Shaping a nanobody against a cold-shock protein

Our target is a cold-shock protein from Desulfonema ishimotonii, or possibly one domain of it. The site is a face of beta strands rich in aromatic side chains, bordered by loops and basic residues.

Target sequence: MMIGRVKWFNKDKGYGFIETETYQHVFVHYTCIENGCGIQGLQENEQVMIDEIRRSVQGLQATQVRRVKMRA

Starting nanobody: DVQLVESGGGLVQPGGSLRLSCAASESISSLIYLAWYRQGPGEQRELVAVIFSDGDTYYADSVKGRFTISRDNAKNMVYLLMSNLRPEDTAVYYCNRLDPNPWGQGTQVTVSS

The predicted pose of the binder on its target:
Amino acid sequence: MMIGRVKWFNKDKGYGFIETETYQHVFVHYTCIENGCGIQGLQENEQVMIDEIRRSVQGLQATQVRRVKMRA
Amino acid sequence: DVQLVESGGGLVQPGGSLRLSCAASESISSLIYLAWYRQGPGEQRELVAVIFSDGDTYYADSVKGRFTISRDNAKNMVYLLMSNLRPEDTAVYYCNRLDPNPWGQGTQVTVSS
Repeated sequence: MMIGRVKWFNKDKGYGFIETETYQHVFVHYTCIENGCGIQGLQENEQVMIDEIRRSVQGLQATQVRRVKMRA
Repeated sequence: DVQLVESGGGLVQPGGSLRLSCAASESISSLIYLAWYRQGPGEQRELVAVIFSDGDTYYADSVKGRFTISRDNAKNMVYLLMSNLRPEDTAVYYCNRLDPNPWGQGTQVTVSS
């Protein structure tokens, strides 16, 4: 579980990647966003919580992501 | 884990071009993405470009319009074509899919007149 920032998200295809505080880059598909916004997913530079990451020969994938509204 | 070896760096003049190569030990067609990073003297490693399994690409703002990432699945190669190089592009360039892959040795690019 870690905090990251959305580096890039393709709203037409529903995927992107998140940059962690350790400069790792983790792929995210919109179906893995808790209470998701459909294919339009996440906004660039939005802060998120990565609750679950799968590591495989295919790469790093965030399997559970939550939006964080922590600047109030 | 996939072994990734960078090559193709060198010394070039400003405005010059280089093509970097990243040779993979296993088939790259099964990877979700591959990326080029760079680290300049005294700087943090930064993301330069990404190519995804469906062929989409991402570029850092500092290199948009000048760099092109591509791949050749048959040869298990990923490339970074760098054009209109500037002194600030001087760095060690790495290819990686990040954790769990360790970083390789990288390939040095030096842009100097």

The target's Trp8, Tyr15, Phe17, His25 and Phe27 form the aromatic face, with Lys13 at one edge and Arg55 through Gln61 at another. Numbering is sequential along each chain, not by an antibody scheme. All structures and binding effects here are computed, not measured. Substitutions are always in the binder, and each variant is compared with the best so far, the working design.

What should we expect from D54G, Y58R and D99N? Asp54 and Asp99 form salt bridges with target Lys13 and Arg55 respectively, while Tyr58 lies against target Lys7, Trp8 and Phe17.

Prediction: Probably much weaker binding, so we keep the starting design. No reliable pose emerges, but trading two acids for neutral residues and adding an arginine may suit this basic rim poorly.

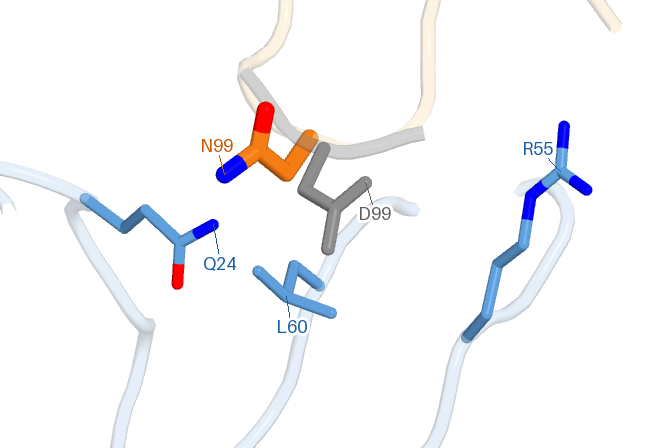
D99N is shown with the old side chain gray, the new one orange, and target Gln24, Arg55 and Leu60 blue. These views use one predicted model apiece and draw its polar contacts as dashes; a bond that most other predictions lack is treated as absent in the text.

Are S30N, F52Y and T57Y harmful or helpful? Phe52 in CDR2 nestles among target Trp8, Tyr15, Phe17 and Phe27; Ser30 only grazes target Gln58, and Thr57 target Trp8.

Prediction: Very harmful. The variant cannot be placed with confidence. Perhaps the aromatic cluster has no room for an added hydroxyl, though the other substitutions could be responsible.

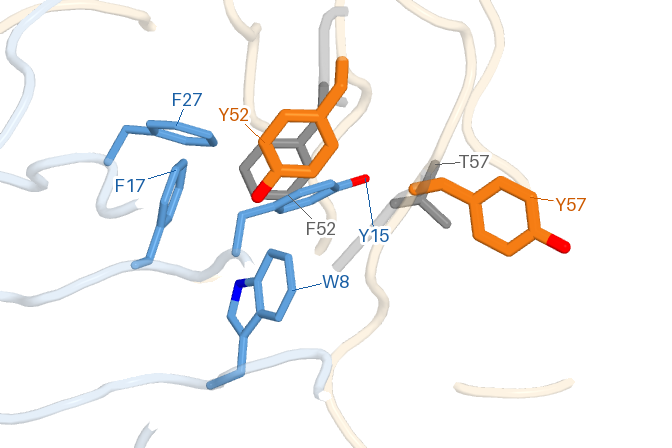
F52Y and T57Y appear with target Trp8, Tyr15, Phe17 and Phe27.

Do Y33P, D56V and D99T leave binding intact? Tyr33 contacts target His25 and Phe27, Asp56 makes polar bonds to target Asn10, Lys13 and Tyr15, and Asp99 to target Gln24 and Arg55.

Prediction: Yes, essentially untouched, and the working design stays. Val56 rests against target Trp8 and Lys13, Thr99 meets target Gly59, and Pro33 hardly engages. Binder Pro100 now reaches target Gln24 and Leu60, so new packing may offset the lost polar bonds.

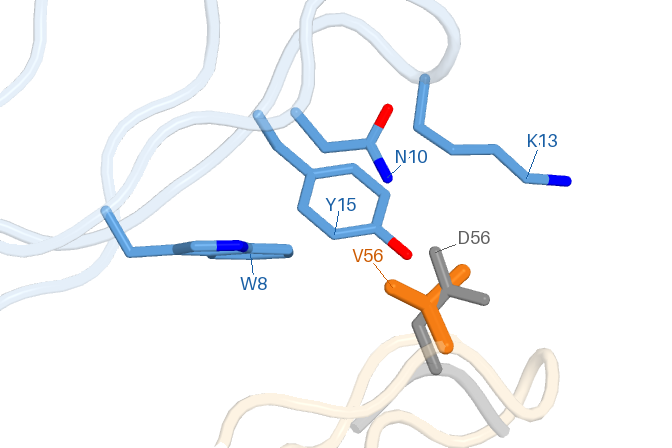
D56V appears with target Trp8, Asn10, Lys13 and Tyr15.

Better, worse or a tie for L31H, V50A and R97G? Leu31 skims target Val57 and Gln58, Val50 touches target Phe17, and Arg97 hydrogen-bonds to the target backbone at Ser56 and Val57.

Prediction: Far worse, with no dependable pose. Alanine plausibly leaves a gap over the aromatic face, and glycine has no side chain to reach that backbone.

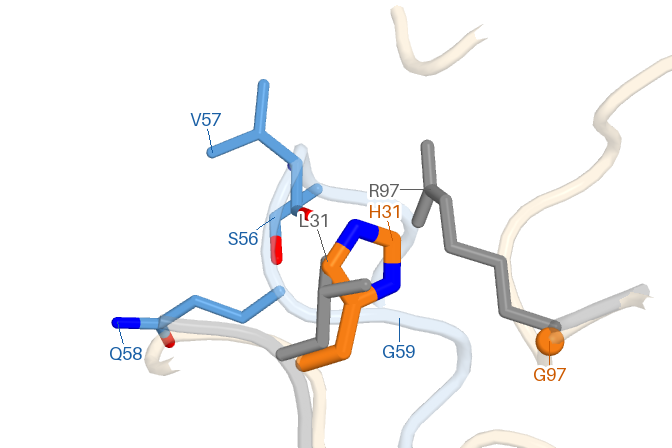
R97G and L31H are overlaid on the earlier pose, beside target Ser56, Val57 and Gln58.

In short, what effect should L31V, V50I and L98I have? Leu31 brushes the target's Val57 loop, Val50 meets target Phe17, and Leu98 in CDR3 leans on target His25.

Prediction: They should diminish binding. The pose is uncertain, but all three substitutions preserve hydrophobicity, which suggests that side-chain shape matters too.

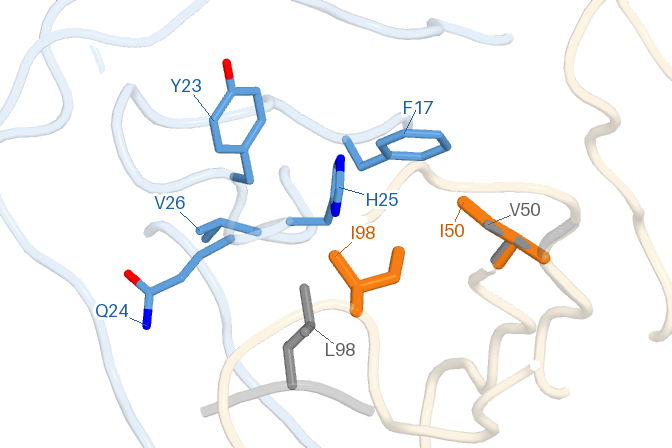
L98I and V50I are overlaid on the earlier pose, beside target Phe17 and His25.

True or false: a variant with D56N, Y58N and P100Q binds about as well as the working design? Asp56 pairs with target Lys13, Tyr58 covers target Trp8 and Phe17, and Pro100 just reaches target Arg55.

Prediction: False; it binds far worse. There is no trustworthy pose, but asparagine supplies neither a charge nor a broad ring, and losing both may loosen CDR2.

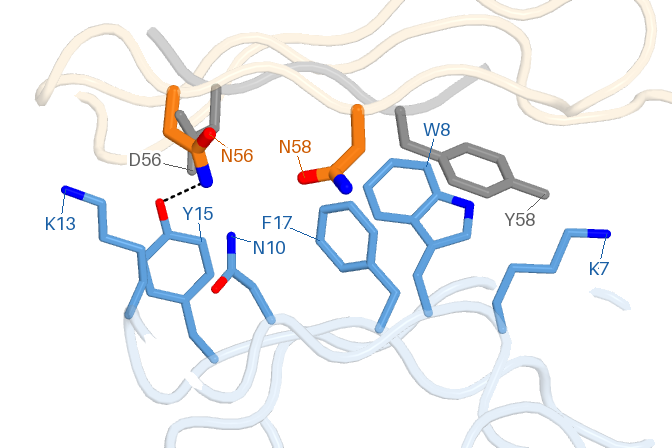
D56N and Y58N appear with target Trp8, Lys13, Tyr15 and Phe17.

What outcome do you expect from I32S, F52M and R97L? Ile32 in CDR1 sits against target Phe27, Gln58 and Gln61, Phe52 fills the aromatic cluster, and Arg97 holds the target backbone.

Prediction: Probably diminished binding. Ser32 hydrogen-bonds to target Gln58 but loses the packing, Met52 gives up target Trp8 and Phe17, and Leu97 scarcely reaches target Val57. Thinner contact at all three positions is the likely cost.

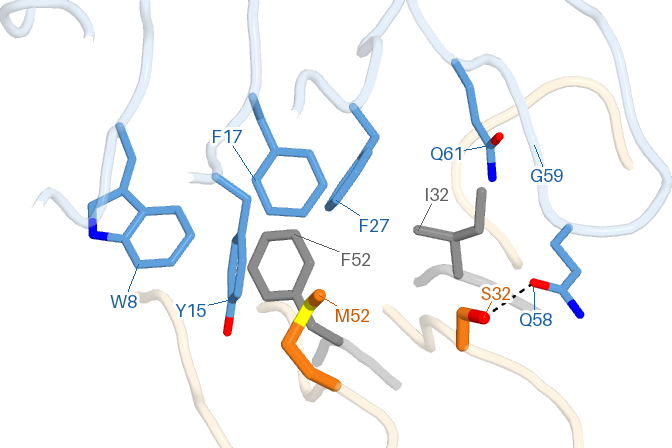
F52M and I32S appear with target Trp8, Tyr15, Phe17, Phe27 and Gln58.

Do I32T, Y33F and P100A help or harm the complex? Ile32 and Tyr33 both touch target Phe27, Tyr33 also bonds to the backbone of target His25, and Pro100 grazes target Arg55.

Prediction: They harm it. Phe33 still meets target Phe27, but Thr32 has only a backbone hydrogen bond to target Gln58. Binder Tyr37 loses target His25, and binder Phe52 loses target Phe17, apparently outweighing new contacts elsewhere.

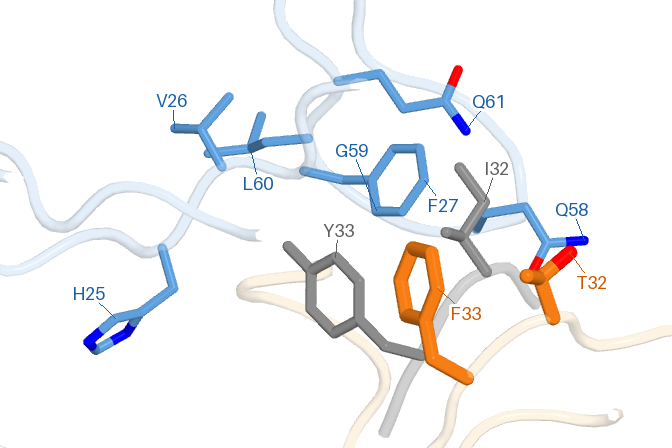
I32T and Y33F appear with target His25, Phe27 and Gln58.

Does binding hold up under D56E, Y58H and L98H? Asp56 bonds to target Asn10, Lys13 and Tyr15, Tyr58 covers target Trp8 and Phe17, and Leu98 touches target His25.

Prediction: No, it is severely impaired. Without a credible pose, we can only suspect that polar histidines cover the aromatic face poorly, or that glutamate overreaches.

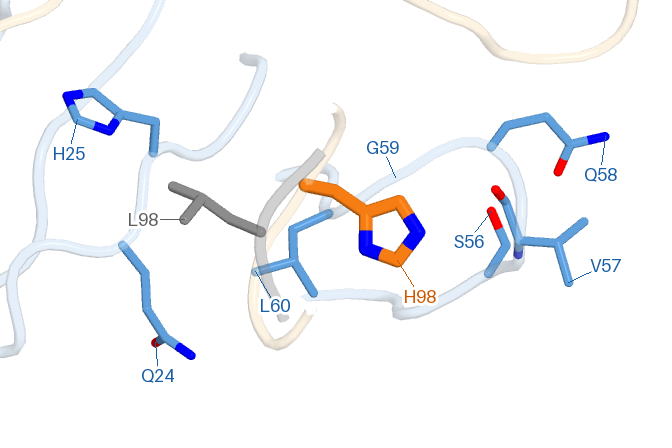
L98H appears with target Gln24, His25 and Leu60.

Would you tag F52I, D56G and P100R as better, worse or a tie? Phe52 spans the aromatic cluster, Asp56 pairs with target Lys13, and Pro100 lightly touches target Arg55.

Prediction: Worse. Ile52 keeps target Trp8 and Tyr15 but loses Phe17 and Phe27, Gly56 makes no lasting contact, and Arg100 adds little. A branched aliphatic side chain seems unable to span what the ring does.

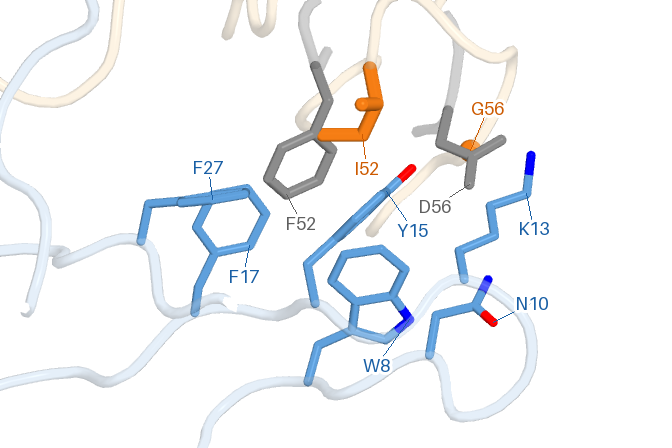
F52I and D56G appear with target Trp8, Lys13, Tyr15, Phe17 and Phe27.

Briefly, what should D54L, L98F and D99G do to binding? Asp54 engages target Lys13 and Tyr15, Leu98 touches only target His25, and Asp99 contacts target Gln24, Arg55 and Leu60.

Prediction: They should enhance it, and this variant becomes the working design. Phe98 fits against target Phe17, His25, Val26 and Phe27, and its backbone bonds to that of target Leu60. Leu54 stays on target Tyr15 and makes a backbone hydrogen bond with Lys13, while Gly99 makes little contact. The broader packing probably outweighs the lost salt bridges, though no substitution is tested alone.

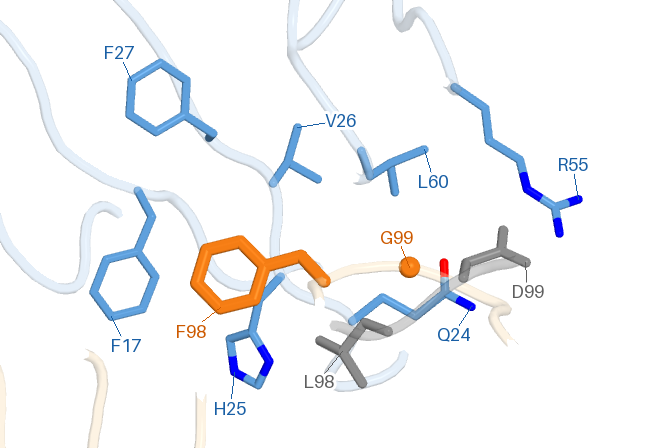
L98F and D99G appear with target Phe17, His25, Phe27, Arg55 and Leu60.

True or false: adding Y33W, D56E and Y58L leaves binding about equal? Tyr33 now touches target Phe27 and bonds to the backbone of Gln58 and Leu60. Asp56 pairs with target Lys13, and Tyr58 covers target Trp8 and Phe17.

Prediction: False; binding is much weaker, and the pose is unresolved. Larger side chains at 33 and 56 may fit badly, or leucine may be a poor replacement for the flat ring at 58.

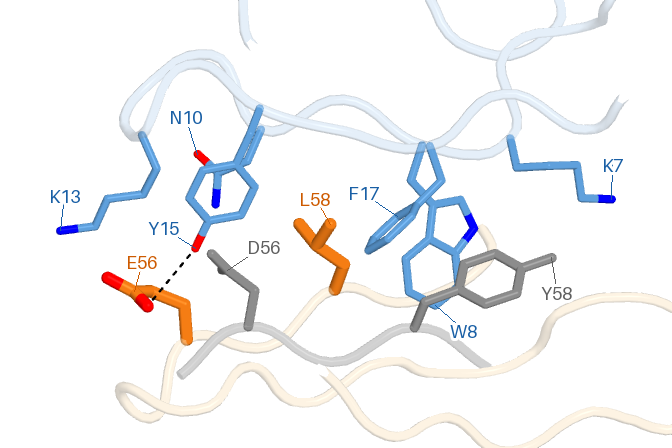
Y58L and D56E appear with target Trp8, Lys13, Tyr15 and Phe17.

What is the likely outcome of Y33H, F52S and R97Y? Tyr33 and Phe52 share target Phe27, Phe52 also meets target Trp8, Tyr15 and Phe17, and Arg97 bonds to the backbone of target Val57.

Prediction: Probably weaker binding. His33 contacts target Tyr15 and Phe27, and Tyr97 lies on target Gln58 and Gly59, but Ser52 retains only target Tyr15. The new contacts seemingly cannot repay the lost aromatic packing and backbone bonds.

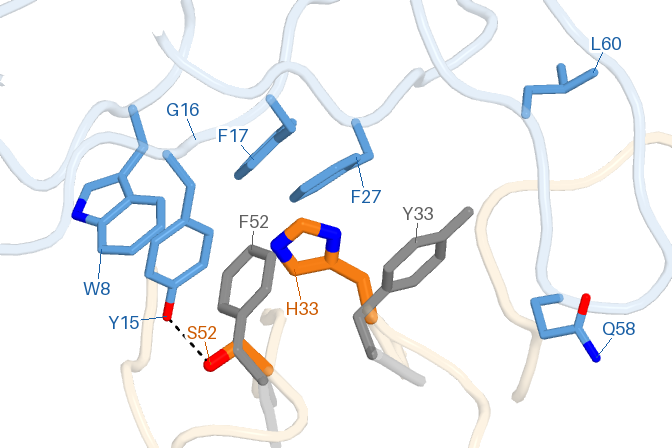
Y33H and F52S appear with target Trp8, Tyr15, Phe17 and Phe27.

Are I32Q, D56W and F98L helpful or harmful? Ile32 rests on target Phe27 and Gln58, Asp56 bonds to target Asn10, Lys13 and Tyr15, and Phe98 covers target Phe17 and His25 through Phe27.

Prediction: Very harmful, leaving no convincing pose. Returning to leucine presumably surrenders the ring's packing, while tryptophan may crowd the site's edge.

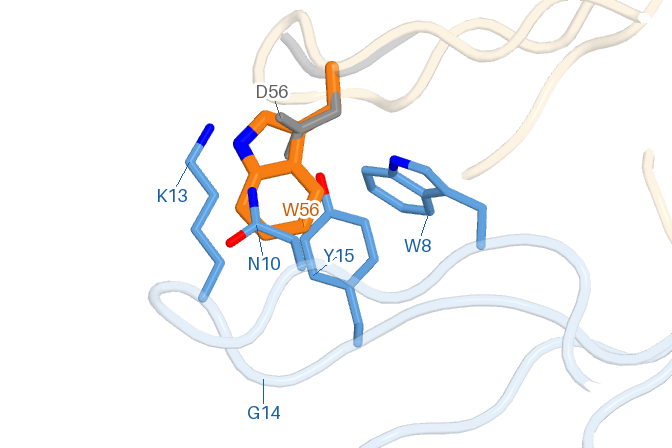
D56W is overlaid on the earlier pose, beside target Trp8, Asn10, Lys13 and Tyr15.

Do I28L, T57H and P100A leave binding intact? Ile28 has no stable target contact, Thr57 skims target Trp8, and Pro100 now lies against target Arg55 with a backbone hydrogen bond.

Prediction: Yes, and they improve it, so all three join the working design. Leu28 and His57 make no steady contact, Ala100 only brushes target Arg55, and binder Gly99 takes over the backbone bond to it. These contacts do not explain the gain.

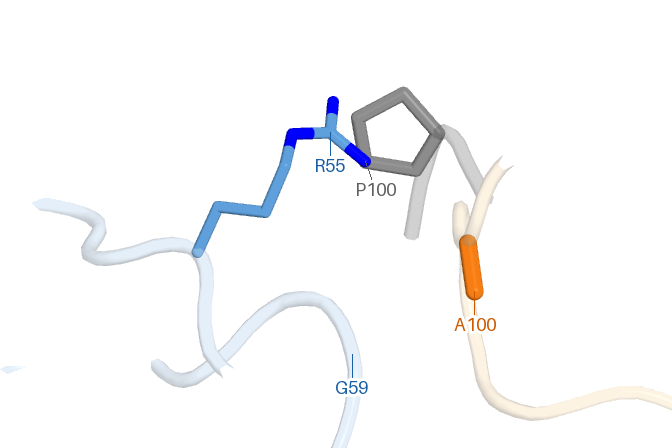
P100A appears with target Arg55 and Gly59, with the two binders superimposed.

Better, worse or a tie for S30R, F52L and D56S? Ser30 now has a backbone hydrogen bond with target Gln58, Phe52 occupies the aromatic cluster, and Asp56 pairs with target Lys13.

Prediction: Far worse. The placement is too uncertain to read, but losing a ring and an acid while adding positive charge plausibly mismatches this aromatic, basic site.

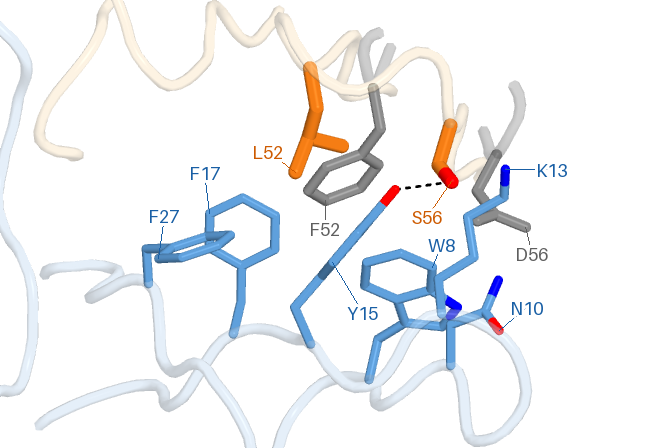
D56S and F52L appear with target Trp8, Lys13, Tyr15, Phe17 and Phe27.

What should L54M, F98N and A100Y do? Leu54 contacts target Lys13 and Tyr15, Phe98 covers the patch around target His25, and Ala100 grazes target Arg55.

Prediction: They should diminish binding. Met54 preserves leucine's contacts and Tyr100 settles against target Arg55, but Asn98 keeps only target His25. Losing the ring is the likeliest cause, though CDR1 contacts also shift.

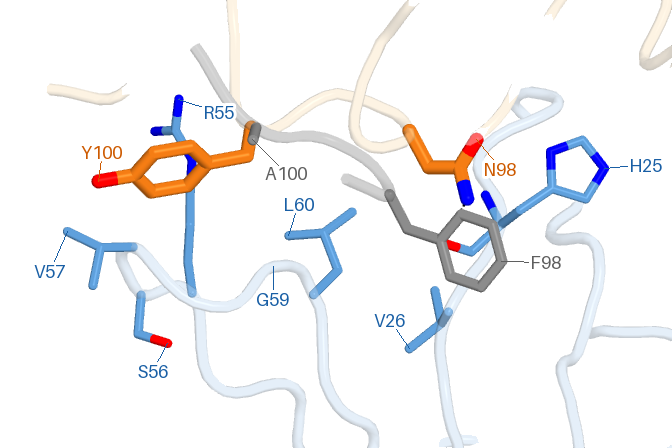
F98N and A100Y appear with target His25, Val26, Arg55 and Leu60.

The best design overall carries I28L, D54L, T57H, L98F, D99G and P100A. It is predicted to bind far better than the starting nanobody, with a confidently modelled interface.

Final sequence: DVQLVESGGGLVQPGGSLRLSCAASESLSSLIYLAWYRQGPGEQRELVAVIFSLGDHYYADSVKGRFTISRDNAKNMVYLLMSNLRPEDTAVYYCNRFGANPWGQGTQVTVSS

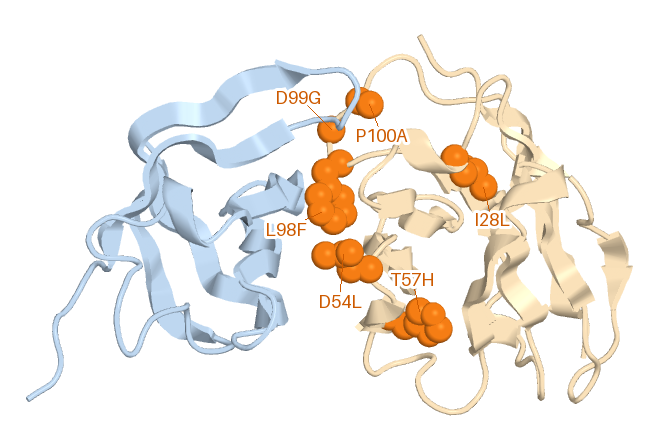
The final complex shows the target in pale blue, the binder in pale orange, and the substituted side chains as orange spheres.

So what does this target want? The predictions favor rings against its aromatic face: binder Phe52 among target Trp8, Tyr15, Phe17 and Phe27, binder Tyr58 over target Trp8 and Phe17, and binder Phe98 against target Phe17 and His25 through Phe27. The binder's Ile32, Tyr33 and Val50, with framework Tyr37 and Leu47, complete the packing.

Around the rim, they favor hydrogen bonds: binder Asp56 to target Asn10 and Tyr15, with a salt bridge to Lys13, CDR1 to target Gln58, and binder Arg97 to the backbone of target Val57. The acids at binder positions 54 and 99 appear dispensable, small residues suit 99 and 100, and even Tyr33 and Asp56 can go in one combination that ties.

The predictions argue against replacing the binder's Phe52 or Tyr58, shrinking Phe98, making Ile32 polar, resizing Val50 or removing Arg97. Every variant doing so fares worse, although each carries three substitutions, so the lesson for any one position remains an inference.